# Designing a Minibinder for a Rhodococcus Nucleotidyltransferase Domain Protein

The target is a nucleotidyltransferase domain-containing protein from Rhodococcus: MPEYIPEREALQKGVSRVAADAAQMRRIRADAKAKRARARVRDPERNRRLRELLIARSEDIAEVTVRYGATDISLFGSLARGDADQDSDIDLLVNLPGSYFDQALAMVELANELTELLGVRVDVSTRYLLAYRSDGGALRRRIECDEIPLTCLDF

The starting binder had 80 residues: SREEEERLFLKTLYKKYSERNPDKEIETVEEMEEKYPDEPPKEVGKKIFKEIMNNFDDLEEQYEVVSDAVDEFYEKLEKQ

Predicted starting complex, target first:
Amino acid sequence: MPEYIPEREALQKGVSRVAADAAQMRRIRADAKAKRARARVRDPERNRRLRELLIARSEDIAEVTVRYGATDISLFGSLARGDADQDSDIDLLVNLPGSYFDQALAMVELANELTELLGVRVDVSTRYLLAYRSDGGALRRRIECDEIPLTCLDF
Amino acid sequence: SREEEERLFLKTLYKKYSERNPDKEIETVEEMEEKYPDEPPKEVGKKIFKEIMNNFDDLEEQYEVVSDAVDEFYEKLEKQ
């Protein structure tokens, strides 16, 4: 089987990747996930600040999202629920035009551009990608229960 | 071509998924193409994408893998 991680000594100037076995990588990722879950502390001030940022920059956000043809734009996740912690990102759910390929490229580009605009990490999910989950729609229903259209934040 | 770019993206996406999930086995791009030899490439591409996307544990992982794949895809295009 081909190697998935290049050897450390082979790298000169580019991104360095330390070779590790699969079991070690699973343990590292699981440990990081558990630490983040355990360390979550609710931060109502951050929640308020991020929602205020979205409101204050709403015209700039609209200009960017229009260029991508994004529609049905909602806030979801902890920020929408009022449960943001000190590490919470802005989570947006959108419709994007085009094929799966077009949407995959656009969602990353849109997220990067909004992150630059707002100075806070923005993650973008598409309504198309929610349809591919094997949970019988459970996550989609939970997100749809909590989502707030961006046009509703001003009021 | 668009078909070649789409295929490169799917192979890159598969690579990024596999790096983060070495103990999971999903069909490779080549295996899926062999499974549906008479279907249009666009329809096979959708099936490949769906196969990969069905295997994420959460949206954070999904975003990270897709983001990494998009970044590497653009790097590969720049070298051409």
């Amino acid at each position: 089987m081909p190697e998935y991680i290049p050897e450390r000594e082979a790298l000169q100037k580019g991104v360095s990747r330390v070779a590790a076995d699969a079991a070690q990588m699973r343990r590292i990722r699981a440990d990081a996930k558990a630490k983040r879950a355990r360390a979550r502390v609710r931060d109502p001030e951050r929640n308020r600040r991020l929602r205020e940022l979205l409101i204050a920059r709403s015209e700039d956000i609209a200009e960017v999202t229009v260029r991508y043809g994004a529609t049905d734009i909602s806030l979801f996740g902890s920020l929408a629920r009022g449960d943001a912690d000190q590490d919470s990102d802005i989570d947006l759910l959108v419709n994007l035009p085009g094929s799966y390929f077009d949407q995959a490229l656009a969602m990353v580009e849109l997220a990067n551009e909004l992150t630059e605009l707002l100075g806070v990490r923005v993650d973008v999910s598409t309504r198309y990608l929610l349809a591919y989950r094997s949970d019988g729609g459970a996550l989609r229903r939970r997100i749809e229960c909590d989502e707030i259209p961006l046009t509703c934040l001003d009021f | 071509s668009r078909e070649e770019e789409e295929r490169l993206f799917l192979k890159t996406l598969y690579k990024k998924y596999s790096e983060r999930n070495p103990d999971k086995e999903i069909e490779t791009v080549e295996e899926m193409e062999e499974k549906y030899p008479d279907e249009p490439p666009k329809e096979v591409g959708k099936k490949i994408f769906k196969e990969i996307m069905n295997n994420f544990d959460d949206l954070e992982e999904q975003y990270e893998v897709v983001s990494d794949a998009v970044d590497e895809f653009y790097e590969k295009l720049e070298k051409q």

The site centred on the target helix running through Tyr100, Phe101, Leu105, Met107 and Val108, flanked by Asp123 and the stretch from Leu129 to Ser134. Binder helices 1, 3 and 4 supplied most contacts. All structures and binding effects here are a model's predictions, presumably reasonable, and none was measured.

Substitutions were always in the binder and were made on the running best, initially the starting design.

## Design 1

Gly45→Ile/Phe49→Pro decreased predicted affinity sharply. In helix 3, Ile45 made no steady contact, while Pro49 kept target Tyr100 but lost Leu129. Proline lacks a backbone NH and may have distorted the helix.

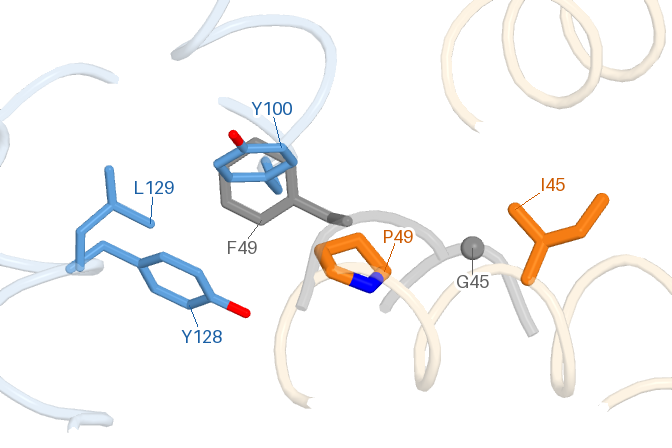
Phe49→Pro/Gly45→Ile near target Tyr100, Tyr128 and Leu129, with old side chains gray, new ones orange and target residues blue. Each close-up shows one of several predicted models, with close polar atoms joined by dashes; the text counts only contacts that most of the models share.

## Design 2

Glu19→Asn/Phe73→Gln had a negative predicted effect. Position 19 had no steady partner either way. In helix 4, Phe73 had covered target Phe101 and Leu105, whereas polar glutamine only grazed Phe101, making it the likelier cause.

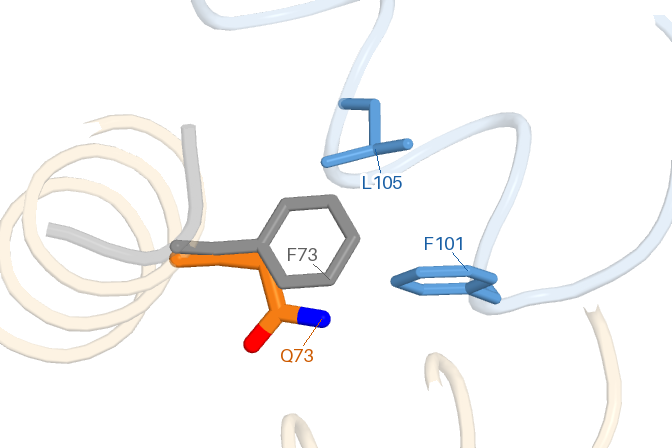
Phe73→Gln beside target Phe101 and Leu105.

## Design 3

With Phe49→Ile/Lys50→Tyr/Val66→Trp, predicted affinity fell steeply. Ile49 lost target Leu129, Tyr50 kept Tyr132, and Trp66 reached beyond Met107 to Ala104 and Leu129. The binder shifted, perhaps to accommodate tryptophan's bulk.

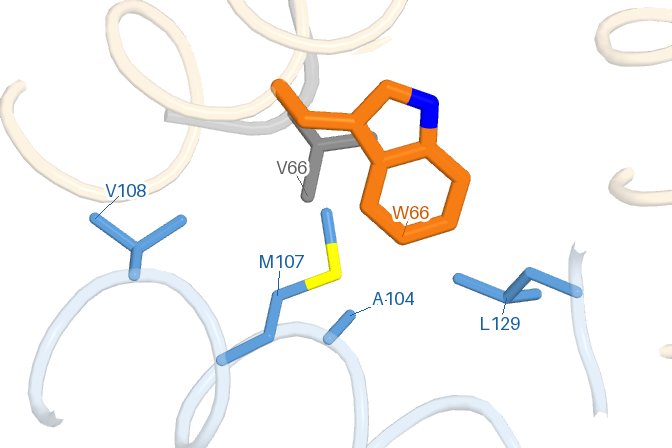
Val66→Trp among target Ala104, Met107, Val108 and Leu129.

## Design 4

Tyr63→Met/Tyr74→Lys increased predicted affinity, and this became the running best. In helix 4, flexible Met63 retained target Met107 and exchanged Ala111 and Asp123 for Ser125. Lys74 gave up tyrosine's packing on target Leu105 but turned a hydrogen bond with Glu109 into a salt bridge. Either change could have helped.

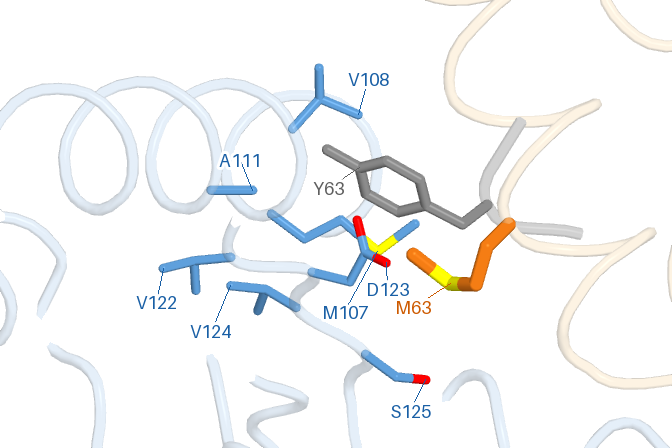
Tyr63→Met near target Met107, Ala111, Asp123 and Ser125.

## Design 5

The predicted effect of Leu10→Phe/Glu60→Arg/Phe73→Ile was strongly negative. Phe10, in helix 1, lost leucine's contact with target Tyr100. Arg60 brought positive charge near target Arg121, and Ile73 lost Leu105 and scarcely reached Phe101. All three were plausible liabilities.

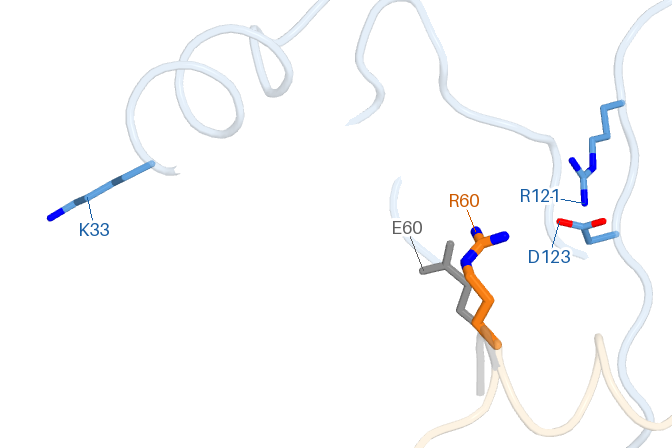
Glu60→Arg near target Lys33, Arg121 and Asp123.

## Design 6

Asn54→Asp/Val66→Ile/Ser67→Arg raised predicted affinity and was carried forward as the running best. Asp54, in helix 3, extended a backbone hydrogen bond with target Ser134 into bonds to both its backbone and side chain, and packed against Arg133. Ile66 stayed on target Met107.

Ser67 had only brushed target Val108. Arginine lay along it, hydrogen-bonded to Asn112 and formed a salt bridge with Asp123, despite nearby Arg121. Its long stem and charged tip suited this mixed surface, although its contribution was not isolated.

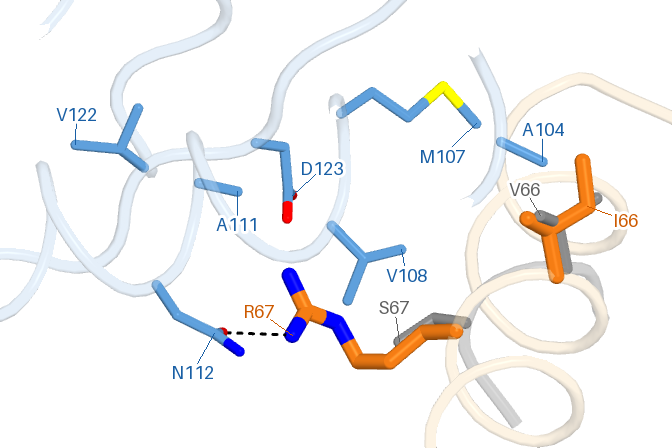
Ser67→Arg/Val66→Ile near target Met107, Val108, Asn112 and Asp123.

## Design 7

Predicted affinity decreased with Val70→Ala/Phe73→Leu. Ala70 kept target Val108 and Leu73 kept Phe101, but both lost Leu105. Hydrophobicity alone was apparently insufficient without the size to cover this patch.

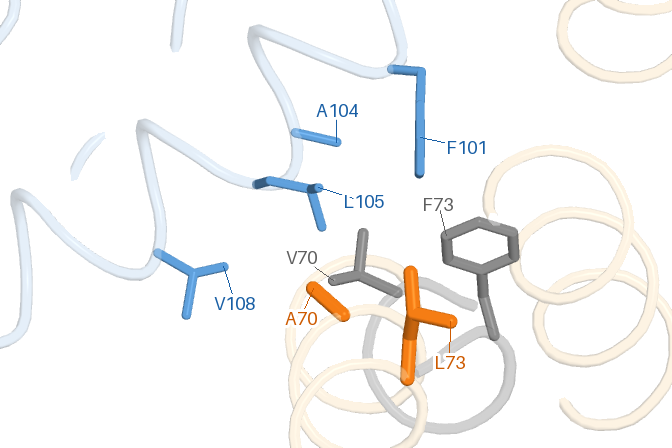
Val70→Ala/Phe73→Leu facing target Phe101, Ala104, Leu105 and Val108.

## Design 8

Asp58→Glu/Leu59→Ser lowered predicted affinity. Glu58, in the loop before helix 4, lost the salt bridge to target Lys33. Ser59 touched target Arg133 instead of leucine's partners, Phe76 and Ile143, so a hydrophobic anchor had probably been removed.

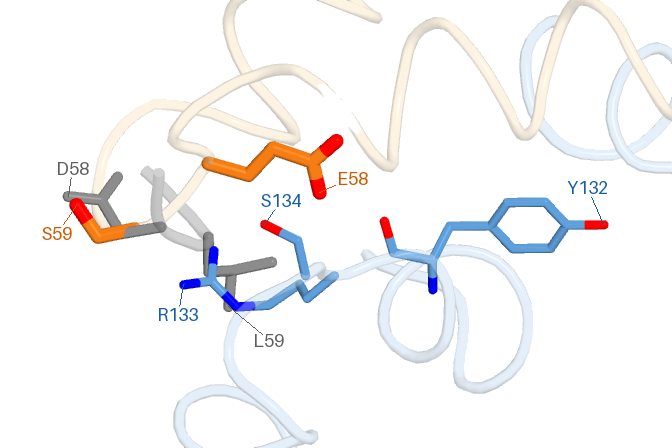
Leu59→Ser/Asp58→Glu near target Tyr132, Arg133 and Ser134, with the old binder overlaid on the new pose.

## Design 9

Lys46→Glu/Asp58→Ser/Phe73→Tyr left predicted affinity about unchanged, and design 6 remained the running best. Glu46 kept target Tyr100 and added a hydrogen bond to Tyr128, while Ser58 lost Lys33. Tyr73 preserved packing on both Phe101 and Leu105, suggesting that an aromatic ring was what this position needed.

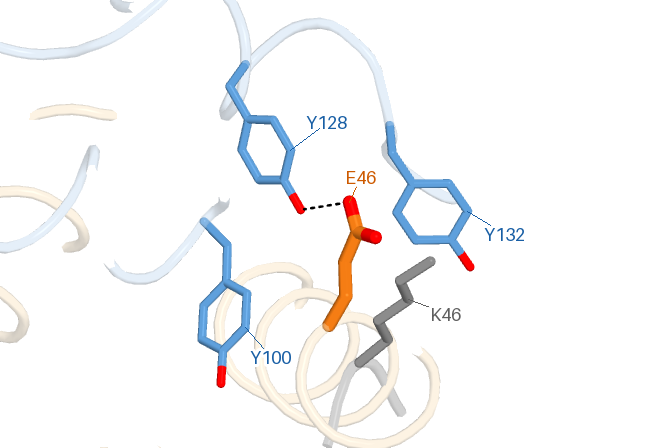
Lys46→Glu near target Tyr100, Tyr128 and Tyr132.

## Design 10

The predicted effect of Arg2→Tyr/Asp23→Glu/Phe49→Met was neutral. Tyr2 kept target Ser99 and Phe101, replacing a salt bridge to Asp102 with a hydrogen bond. Glu23, in a loop, paired with target Arg26. Met49 lost Leu129 but still packed on Tyr100 and Tyr132, so a long hydrophobic chain seemed adequate.

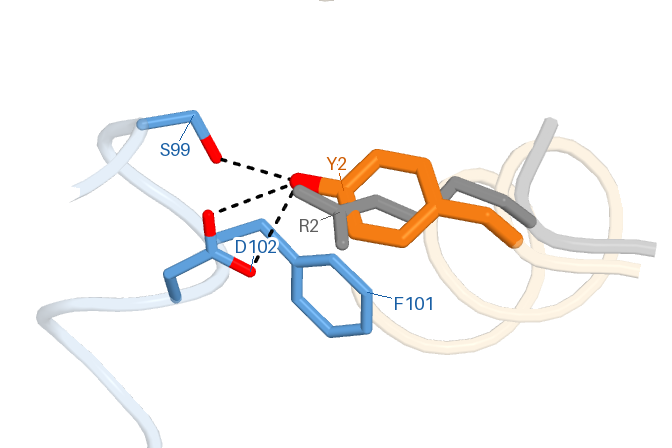
Arg2→Tyr beside target Ser99, Phe101 and Asp102.

## Design 11

Glu6→Tyr/Phe9→Val/Arg67→Met caused a large decrease in predicted affinity. The model could not place this binder reliably, leaving the new contacts unknown. Glu6 had hydrogen-bonded to target Tyr100, Phe9 had covered Phe101 and Ala104, and Arg67 had paired with Asp123, so separate parts of the interface were disturbed together.

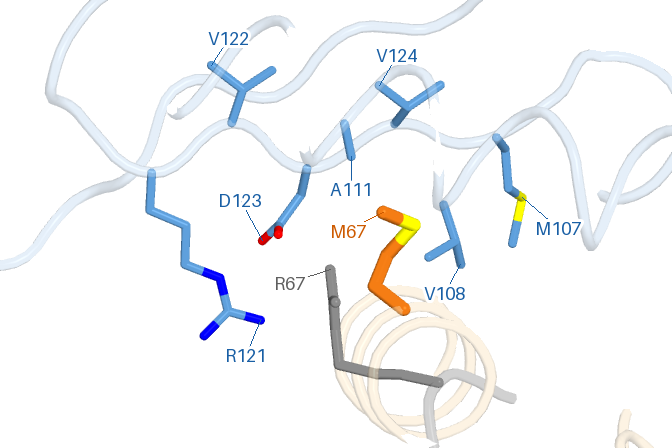
Arg67→Met near target Val108, Arg121 and Asp123.

## Design 12

For Lys46→Thr/Arg67→Leu, the predicted effect was negative. Short Thr46 only skimmed target Tyr100. Leu67 kept target Val108 and touched Arg29, but could not reproduce the polar bonds to Asn112 and Asp123. Either loss might have contributed.

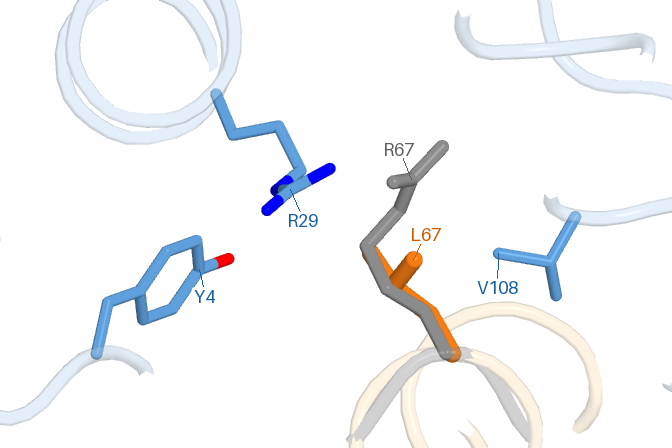
Arg67→Leu near target Arg29 and Val108, with the old binder overlaid on the new pose.

## Design 13

Arg2→Glu/Asp58→Ser barely altered predicted affinity. Glu2 replaced attraction to target Asp102 with like charge, and Ser58 again lost Lys33. Both salt bridges appeared dispensable, perhaps because water competes well at an interface's edge.

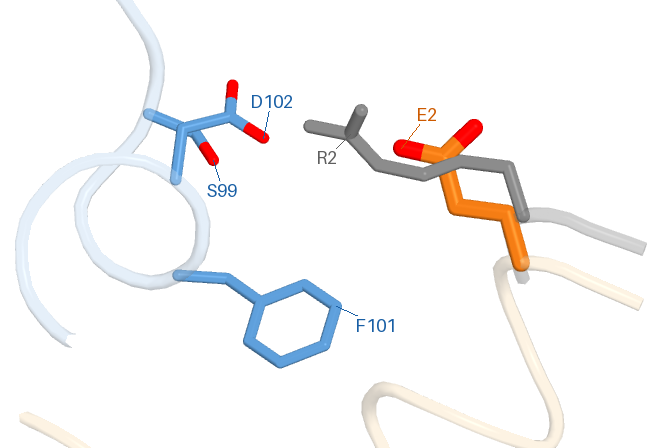
Arg2→Glu beside target Ser99, Phe101 and Asp102.

## Design 14

Predicted affinity dropped markedly with Glu6→Asn/Phe73→Lys. Asn6 kept the hydrogen bond to target Tyr100 but no longer packed against it. Lys73 retained Phe101 and lost Leu105, and its charge probably suited that hydrophobic surface poorly.

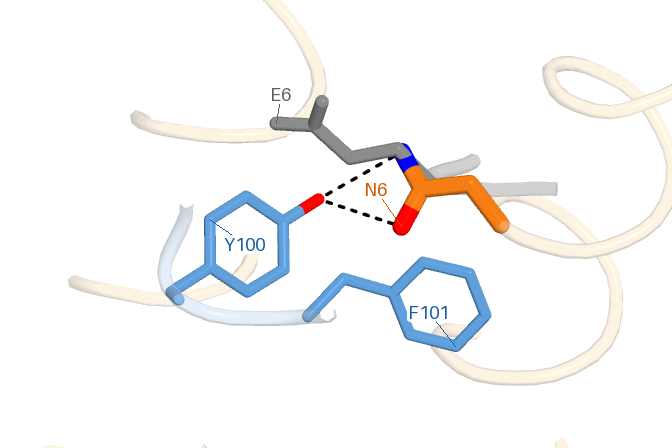
Glu6→Asn beside target Tyr100 and Phe101.

## Design 15

Asp58→Asn/Glu61→Met had no appreciable predicted effect. Position 61 lacked a steady partner before and after. Asn58 gave up the bridge to target Lys33, further evidence that it mattered little.

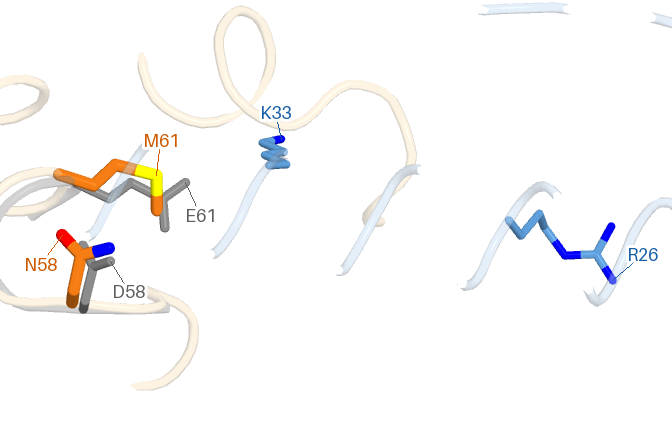
Asp58→Asn/Glu61→Met near target Arg26 and Lys33.

## Design 16

With Lys46→His/Asp54→Tyr, predicted affinity held level. His46 kept target Tyr100 and hydrogen-bonded to Tyr128. Tyr54 lost the bonds to target Ser134 but still packed there and on Arg133, adding a backbone bond with Tyr132. These gains may have offset the loss.

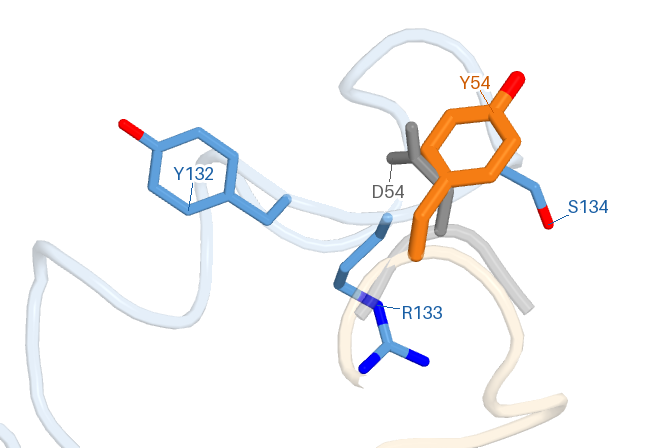
Asp54→Tyr against target Tyr132, Arg133 and Ser134.

## Design 17

Asp58→Ser/Gln62→Trp/Arg67→Ser produced little change in predicted affinity. Ser58 lost target Lys33, and Ser67 lost Asn112 and Asp123. In helix 4, Trp62 replaced glutamine's glancing contacts with packing on target Met107 and Leu129. This may have compensated, but Arg67 was evidently not indispensable.

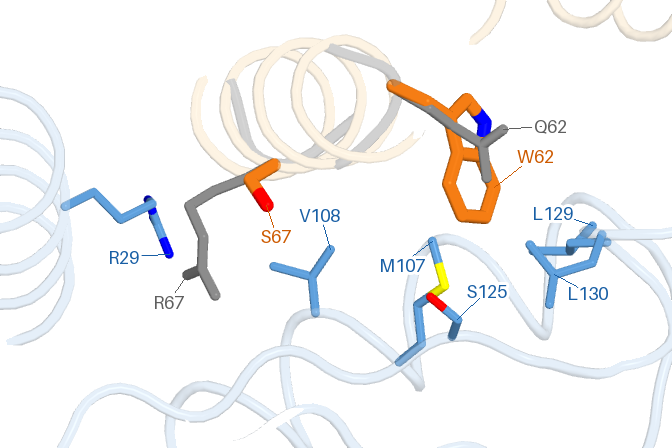
Arg67→Ser/Gln62→Trp near target Met107, Val108 and Leu129, with the old binder overlaid on the new pose.

## Design 18

Glu5→Asp/Phe49→Arg decreased predicted affinity. Shorter Asp5 hardly reached target Phe101, and neighbouring binder Glu6 lost Tyr100. Arg49 packed on target Tyr100 and Tyr132 and hydrogen-bonded to the latter. Like the tolerated methionine, it lost Leu129, so its charge or the disturbance in helix 1 was the likelier problem.

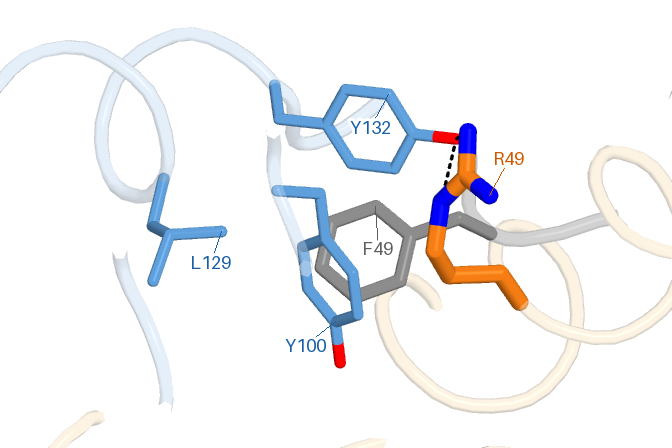
Phe49→Arg among target Tyr100, Leu129 and Tyr132.

## What the target wants

Design 6 was the overall best, carrying Asn54→Asp/Tyr63→Met/Val66→Ile/Ser67→Arg/Tyr74→Lys. Its interface was confidently modelled, and its predicted affinity was far above that of the start.

Final sequence: SREEEERLFLKTLYKKYSERNPDKEIETVEEMEEKYPDEPPKEVGKKIFKEIMDNFDDLEEQMEVIRDAVDEFKEKLEKQ

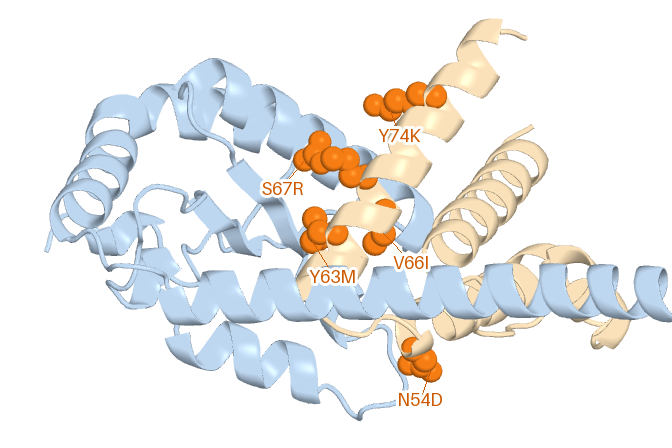
The final complex, with the target pale blue, the binder pale orange and side chains differing from the start as orange spheres.

Substitutions came in groups, so individual preferences remain inferences. The predictions favored a hydrophobic centre: Phe or Tyr at binder position 73 over target Phe101 and Leu105, Val70 beside it, Phe or Met at 49 against Tyr100 and Tyr132, and Leu59 on Phe76 and Ile143. They also favored Met63 and Ile66 on target Met107, and retaining binder Glu5, Glu6, Phe9 and Leu10 around Tyr100 and Phe101.

Around that centre, they favored binder Lys74 opposite target Glu109, Arg67 towards Asn112 and Asp123, and Asp54 at Ser134, although the last two were replaceable in some combinations. Binder positions 2, 58 and 61 were tolerant. The predictions argued against nonaromatic residues at 73, shrinking 59 or 70, proline in helix 3, tryptophan at 66, and positive charge at 49 or 60.